The target is a vertebrate UBX domain-containing protein: SQRDAQEKEIAEQAKREQLKQEKQQEKEALMASLAESLPPEPAAEGAEAPVTRLRVRTPQGEFLERRFLVSQPLRALITFVASRGFAQRDFKLLTTFPRRDLSVLDPDKSFEELKLFPQETLFLEARN

Our starting binder is a nanobody, numbered sequentially along its chain: EVQLVESGGGLVQAGGSLRLSCVASGIDSGLYVAAWYRQPPGNERDWVATIAGGRTFYADSVKGRFTVSRDNAKNTLYLQMNSLEPEDTATYYCWDYTHMIWGQGTLVTVSS

This is the structural model for those sequences.
Amino acid sequence: SQRDAQEKEIAEQAKREQLKQEKQQEKEALMASLAESLPPEPAAEGAEAPVTRLRVRTPQGEFLERRFLVSQPLRALITFVASRGFAQRDFKLLTTFPRRDLSVLDPDKSFEELKLFPQETLFLEARN
Amino acid sequence: EVQLVESGGGLVQAGGSLRLSCVASGIDSGLYVAAWYRQPPGNERDWVATIAGGRTFYADSVKGRFTVSRDNAKNTLYLQMNSLEPEDTATYYCWDYTHMIWGQGTLVTVSS
Repeated sequence: SQRDAQEKEIAEQAKREQLKQEKQQEKEALMASLAESLPPEPAAEGAEAPVTRLRVRTPQGEFLERRFLVSQPLRALITFVASRGFAQRDFKLLTTFPRRDLSVLDPDKSFEELKLFPQETLFLEARN
Repeated sequence: EVQLVESGGGLVQAGGSLRLSCVASGIDSGLYVAAWYRQPPGNERDWVATIAGGRTFYADSVKGRFTVSRDNAKNTLYLQMNSLEPEDTATYYCWDYTHMIWGQGTLVTVSS
């Protein structure tokens, strides 16, 4: 009947909303896990090893900023931006001049090796 | 090489309890095992629980019955499962978000 079909559709919609909420919870858990895996942020002053300040512009125009030791790997920056919702699967991470796509580089290379110090401004570009 | 090894599965009657462990090994300090998933027979892998940043996260179906915890000194993730139901029957896996690797799985069978 028409009533039975409508009740079935409402039930299917409620199930989709529950799954959507659960996926959001899983995503929040992922972002929390990535943030926790980051090394401690070095102090702005008095750090015992050389520090780089990396500033990443999002597609919305906001900036994500964090200090790292120059000896730390590019993976730490990739993890940082992913922890803020910008997974490498969905975004490229680029320098400005010369334009380099850091997303294709070895993530185990250090910021020192990649010459991303003492500060650098980068930007995120959505992948198609 | 990073490895995750789950243990503690087995056969248990409905209403019973089991404690699962996931030991992370093979590599230095960068391993953060944080999540449990499960795969019921013939079905896809479903998220169960995550512990990160001092917070715990649970799928609705296990809230109040399961407790996730972690001992970072031992690189071990735990899942305490209470009030088990036949629907909890699955192979349970741990997951490391930072290296995107799975464990081998431990089978939990809950009989009525």

The structures, like the effects of every sequence change, are inferred from computer predictions rather than measured.

We begin with G53->K + F57->M + Y97->L + T98->M, which probably leaves the binder with far weaker predicted binding. At the start, binder G53 makes a backbone hydrogen bond to target E36, F57 lies against target E28, A29 and A32, Y97 rests on target L30, and T98 grazes target S37. The variant cannot be placed reliably, so we cannot say which mutation is responsible. The starting design remains our reference.

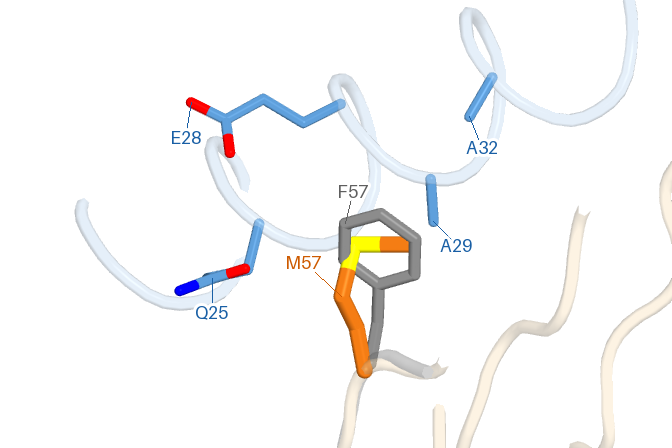
F57->M near target Q25, E28, A29 and A32, with the variant laid onto the earlier pose, the old side chain gray, the new one orange and the target's residues blue. Throughout, dashed lines are the polar contacts of just the one model drawn; the text goes by what most predictions agree on, which may be fewer bonds.

Now consider G53->K + M100->D, which is predicted to improve binding greatly. In the binder's CDR3 loop, M100 has no steady partner, whereas the negatively charged D100 forms a salt bridge with target R89. In CDR2, K53 gives up the backbone bond and only brushes target E36. The binder also shifts, bringing its V33 onto target L34 and its W47 onto target A29. The salt bridge is the tempting explanation, though this pair alone cannot prove it. Both mutations enter the reference.

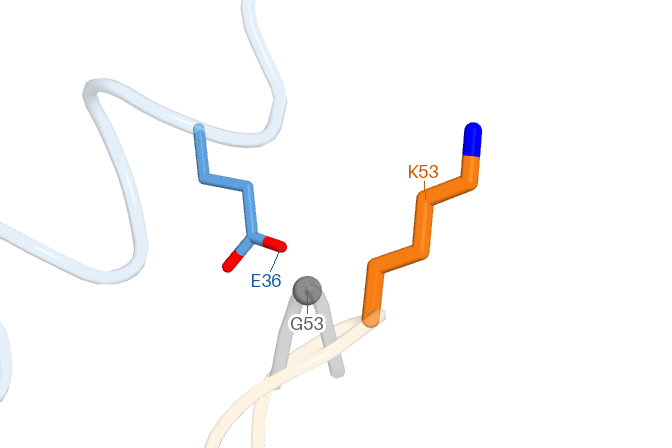
G53->K beside target E36, with the old binder laid onto the new pose.

Introducing A52->P + F57->A + Y97->F + D100->S is expected to lower binding sharply. Binder P52 still sits on target S33, but A57 no longer reaches target A32, F97 trades target L30 for I78 and A82, and S100 loses the salt bridge. Any of these could contribute, and we keep the reference.

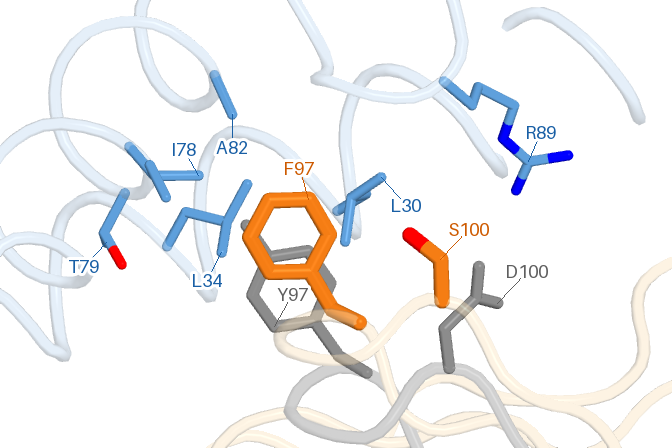
Y97->F + D100->S with target L30, L34, I78, T79, A82 and R89.

Engineered into the reference on its own, D100->S greatly loosens modelled binding. Serine is polar but uncharged, and it cannot replace the salt bridge to target R89. The pose shifts, and binder V33 comes away from target S33 and L34. So we can infer that the aspartate matters, perhaps by also holding the binder where its other contacts can form. D100 stays.

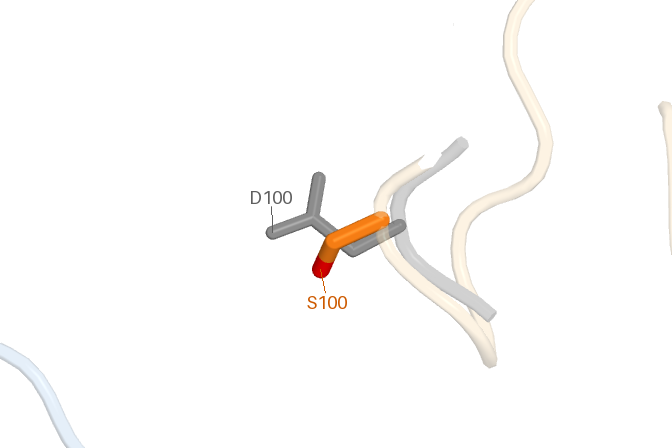
D100->S, with the old binder laid onto the new pose and no target residue close enough to draw.

Carrying G54->R, the binder is improved in predicted binding over the reference. Position 54 keeps its backbone hydrogen bond to target E36 and now has a side chain to lay against that glutamate. Its neighbours engage the same residue, K53 through a backbone bond and R55 through a salt bridge. Added packing and positive charge near an acid are both plausible reasons. This becomes the reference.

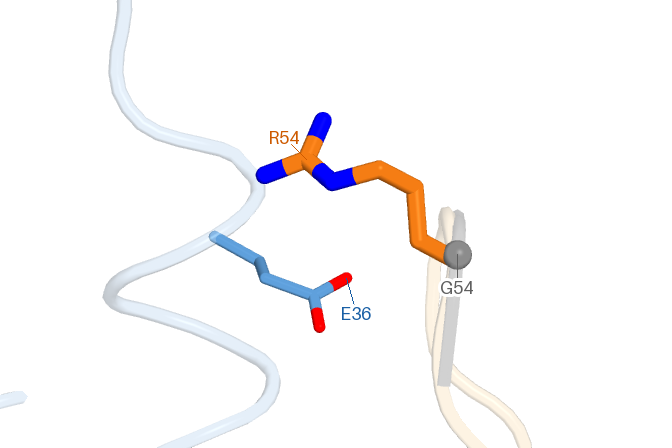
G54->R beside target E36.

A52->G leaves the binder's computed hold on the target about as it was. The alanine's methyl group rests on target S33, while glycine only skims target S33 and E36. Binder T50 picks up a contact with target A29, which may compensate. With no gain, we retain A52.

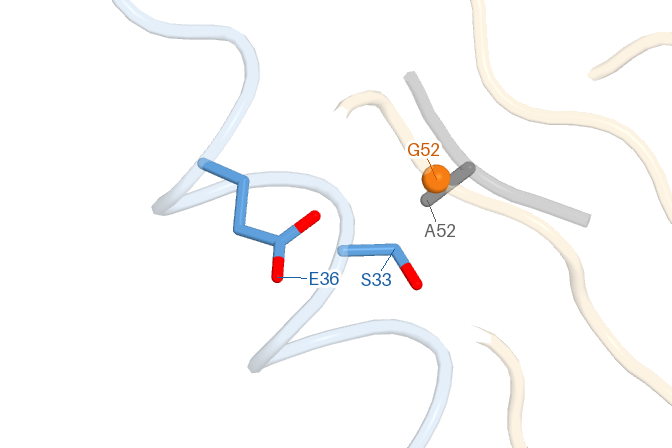
A52->G with target S33 and E36.

R54->H + F57->L probably leaves the binder holding far less tightly, by the prediction. H54 preserves both the backbone bond and the packing at target E36, but L57 loses target A32. Backbone bonds from binder K53 to target E36 and from binder D60 to target E22 also disappear. We have removed a positive charge and an aromatic ring together, so we cannot divide the blame, and we take neither mutation.

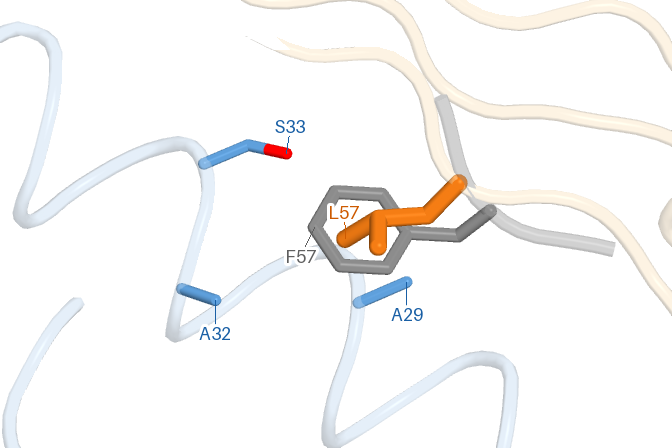
F57->L with target A29, A32 and S33.

Consider F57->Y, which is predicted to leave binding much the same. Tyrosine covers target A29 and A32 just as phenylalanine does; small alanines on a helix leave room for a flat ring. Notice that binder K53 and R55 lose their bonds to target E36 at no evident cost. The reference keeps F57.

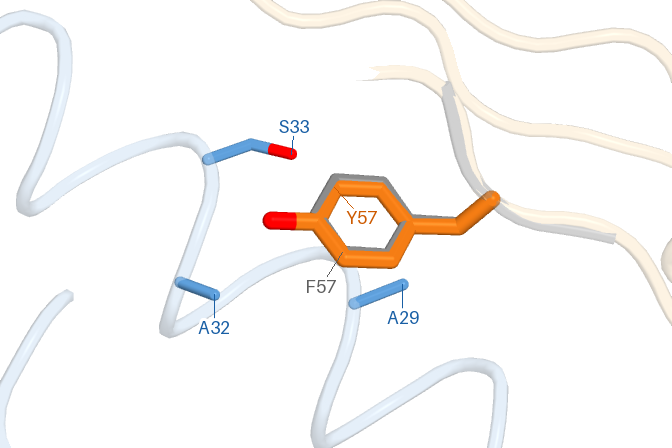
F57->Y with target A29, A32 and S33.

Introducing F57->A lowers predicted binding. Alanine hardly reaches target A29 and leaves target A32 to binder R55. The K53 and R55 bonds to target E36 go too, but tyrosine loses those without penalty, so the missing ring is the likelier cause. Again we keep F57.

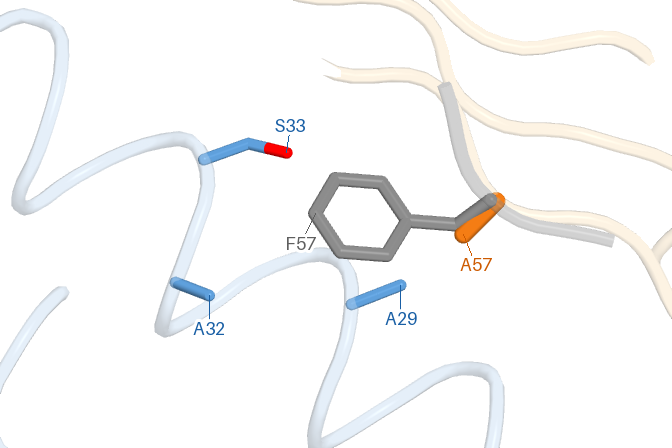
F57->A with target A29, A32 and S33.

Engineered into the reference, R55->K + Y97->F + T98->K + D100->R loosens computed binding severely. No dependable pose emerges, so we can only reason from the old contacts. Binder D100 pairs with target R89, and T98 lies near target R75, so both new positive charges could face arginines. That is a possible cause, but the mutations are not separated, and the reference stands.

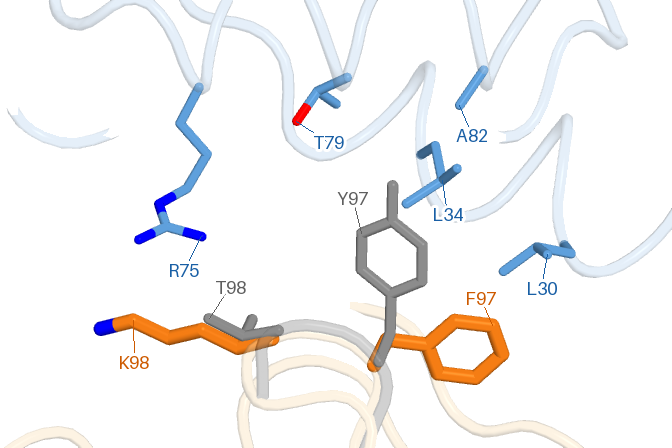
Y97->F + T98->K laid onto the earlier pose, with target L30, L34, R75, T79 and A82.

Carrying R55->K + F57->L + A59->F + Y97->R, the binder is greatly impaired in predicted binding, and its placement is again uncertain. In the reference, little A59 fits against target E22, and Y97 lies on target L30 and L34. A bulky ring at the first site or a charge against those leucines could each be costly. We carry nothing forward.

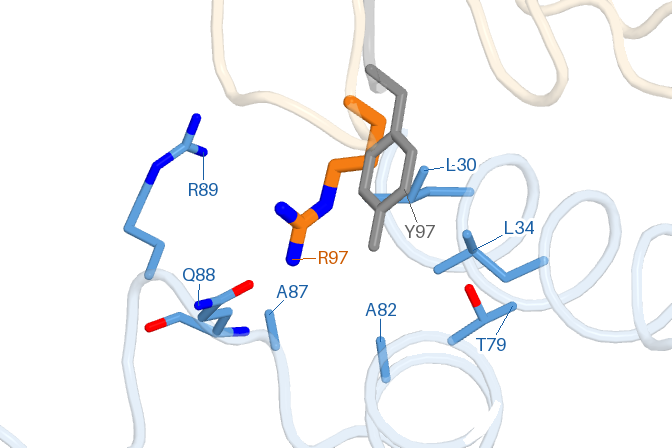
Y97->R with target L30, L34, T79, A82, A87, Q88 and R89.

R54->F + Y58->P leaves the modelled hold about where it was. Binder Y58 only brushes target Q25, so proline has little contact to lose. F54 keeps the backbone bond and packing at target E36, which suggests that position 54 can manage without a positive charge. The reference is unchanged.

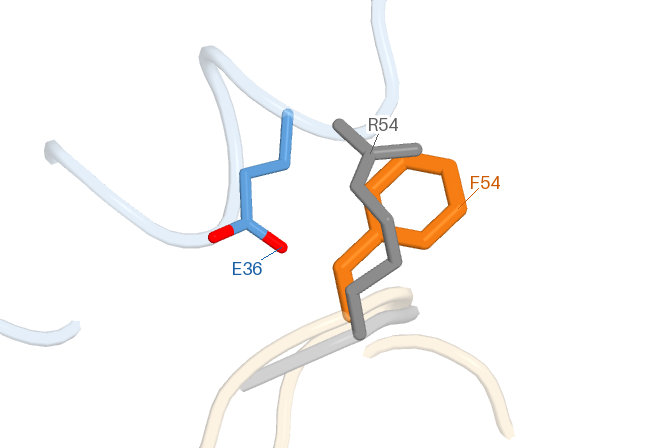
R54->F beside target E36.

R54->G + F57->W + Y97->K + T98->V is predicted to leave the binder attached far less tightly. G54 loses touch with target E36, K97 lets go of target L34, and binder W95 comes off target L30. Meanwhile W57 extends to target S33 and V98 settles against target R75. Those new contacts apparently do not offset the disruption, and we set the design aside.

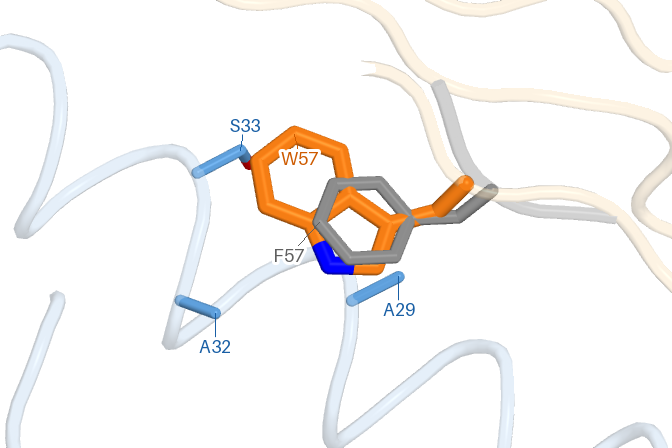
F57->W with target A29, A32 and S33.

Now take V33->A + D100->P, which is expected to worsen binding. The shorter binder A33 keeps target S33 but loses target L34, proline offers no charge to target R89, and binder W95 leaves target L30. Both hydrophobic packing and the salt bridge suffer, so either could explain the drop. We stay with the reference.

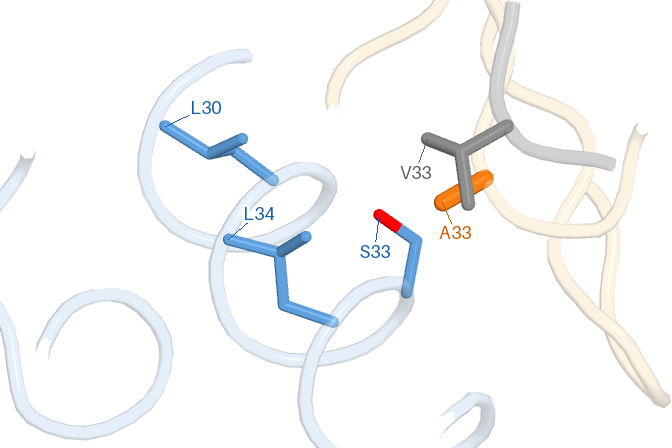
V33->A with target L30, S33 and L34.

Introducing R55->L + Y97->E lowers computed binding by a wide margin. L55 still touches target E36 but cannot form a salt bridge, and binder R54 stops packing there. E97 loses target L30 and puts a carboxylate against target L34, plausibly a poor match for a hydrophobic side chain. Neither mutation is kept.

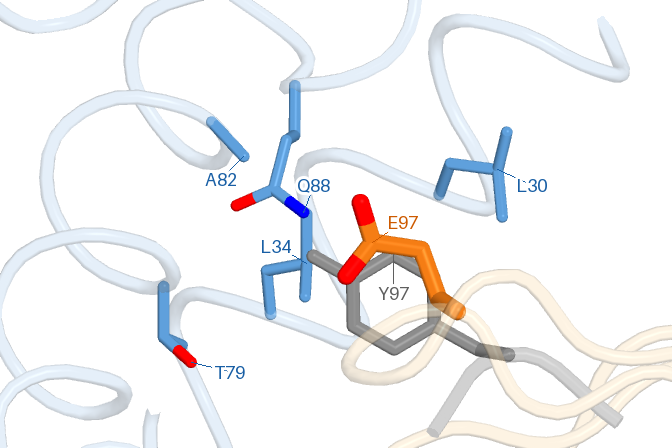
Y97->E with target L30, L34, T79, A82 and Q88.

Built into the reference, T50->W + R55->N + F57->K + Y58->W greatly loosens predicted binding, and there is no trustworthy pose to inspect. Binder T50 sits just within reach of target A29 and S33, so tryptophan might crowd the helix, while K57 removes the ring from target A29 and A32. These remain guesses, and the reference holds.

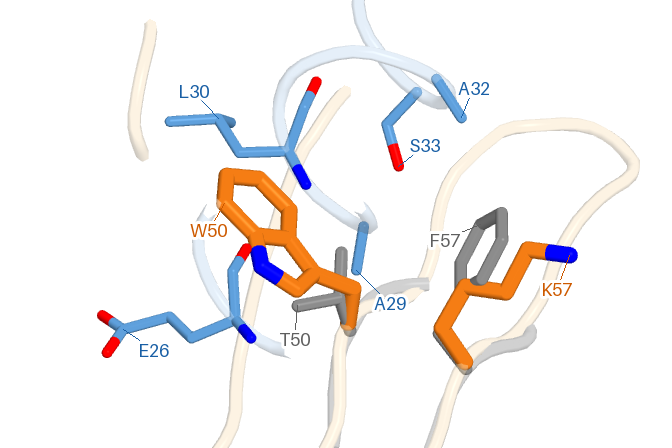
T50->W + F57->K laid onto the earlier pose, with target E26, A29, L30, A32 and S33.

With T50->Y + F57->L + Y97->L + D100->S, the binder is heavily impaired in modelled binding. This variant has no reliable placement either. It includes the serine that by itself breaks the bridge to target R89 and causes a large drop, so we learn little about the other mutations. We leave them all behind.

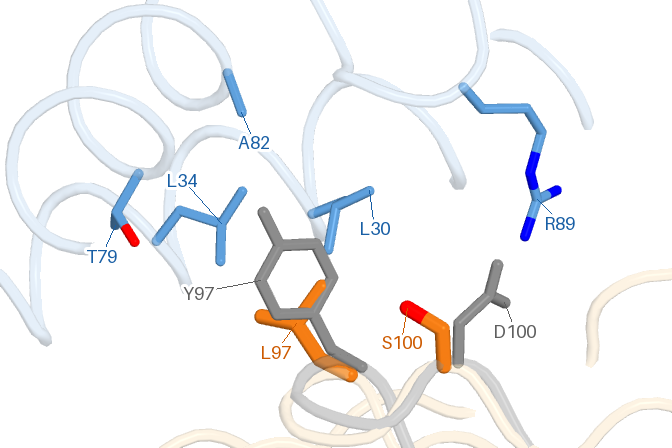
Y97->L + D100->S laid onto the earlier pose, with target L30, L34, T79, A82 and R89.

S29->G + Y32->E + R55->S + T98->R leaves the predicted hold tighter than that of the reference. S55 replaces the salt bridge to target E36 with backbone and side-chain hydrogen bonds, a natural role for a small hydroxyl beside a carboxylate. R98 lies against target R75, despite their like charges. In CDR1, binder G29 makes no steady contact and E32 only grazes target S37. No single mutation can take the credit, and all four enter the reference.

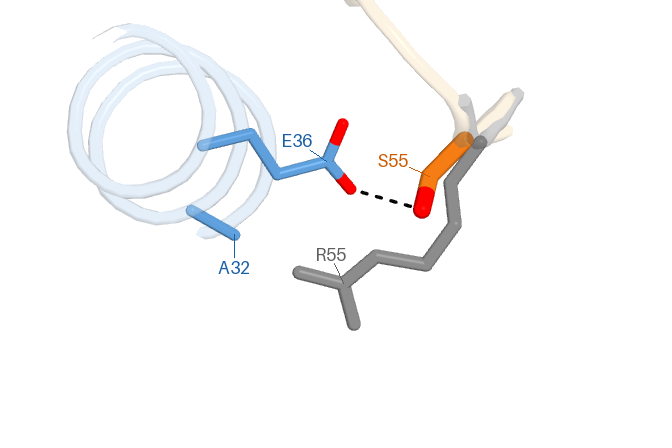
R55->S with target A32 and E36.

E32->K + R54->K + F57->G + Y97->V probably leaves the binder with far weaker computed binding. The two lysines keep the contacts of the residues they replace, and V97 still meets target L30 and L34. But G57 loses target A32 and scarcely reaches target A29, while binder A59 and D60 lose their contacts with target E22, and D60 also its backbone bond to target Q25. Removing the ring may loosen that whole stretch, though it is not tested alone here. The reference stays.

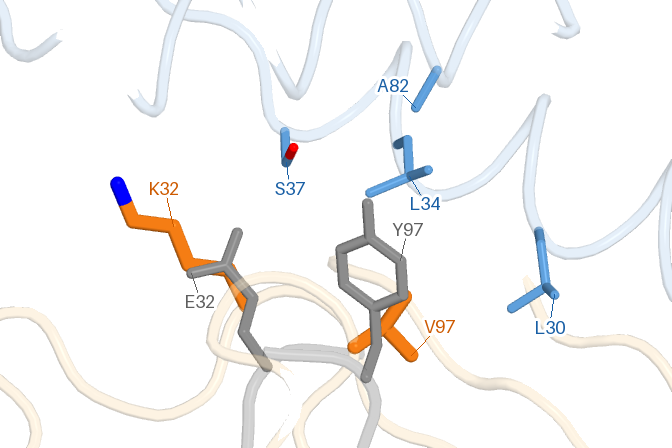
Y97->V + E32->K with target L30, L34, S37 and A82.

So our best design carries S29->G + Y32->E + G53->K + G54->R + R55->S + T98->R + M100->D. It has a confidently modelled interface and is predicted to bind far better than the start.

Here is its sequence: EVQLVESGGGLVQAGGSLRLSCVASGIDGGLEVAAWYRQPPGNERDWVATIAKRSTFYADSVKGRFTVSRDNAKNTLYLQMNSLEPEDTATYYCWDYRHDIWGQGTLVTVSS

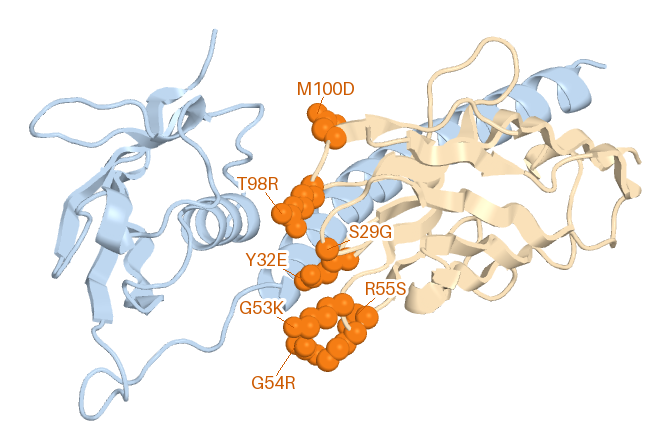
The whole final complex, with the target pale blue, the binder pale orange and the side chains that differ from the start as orange spheres.

What, then, does this target want? The predictions most clearly favor aspartate at binder position 100, facing target R89, and an aromatic ring at 57, phenylalanine or tyrosine, over target A29 and A32. They also favor hydrophobic cover for target L30 and L34 from binder V33, W95 and Y97. Every design that replaces Y97 fares far worse, although none changes it alone.

At target E36, the predictions favor hydrogen bonds from CDR2, with arginine preferred to glycine at 54. In combination with other mutations, phenylalanine is tolerated at 54 and serine serves at 55, so a salt bridge here seems optional. Further along the helix, binder Y37, E44, W47, D60 and S61 meet target E22, K23, Q25 and E26, but these framework residues are untested.

The changes to avoid, on these predictions, are removing the negative charge at 100 and stripping the ring from 57. With less certainty, they also argue against putting a charge at 97 beside the target's leucines, or a bulky ring in place of the binder's small T50 or A59.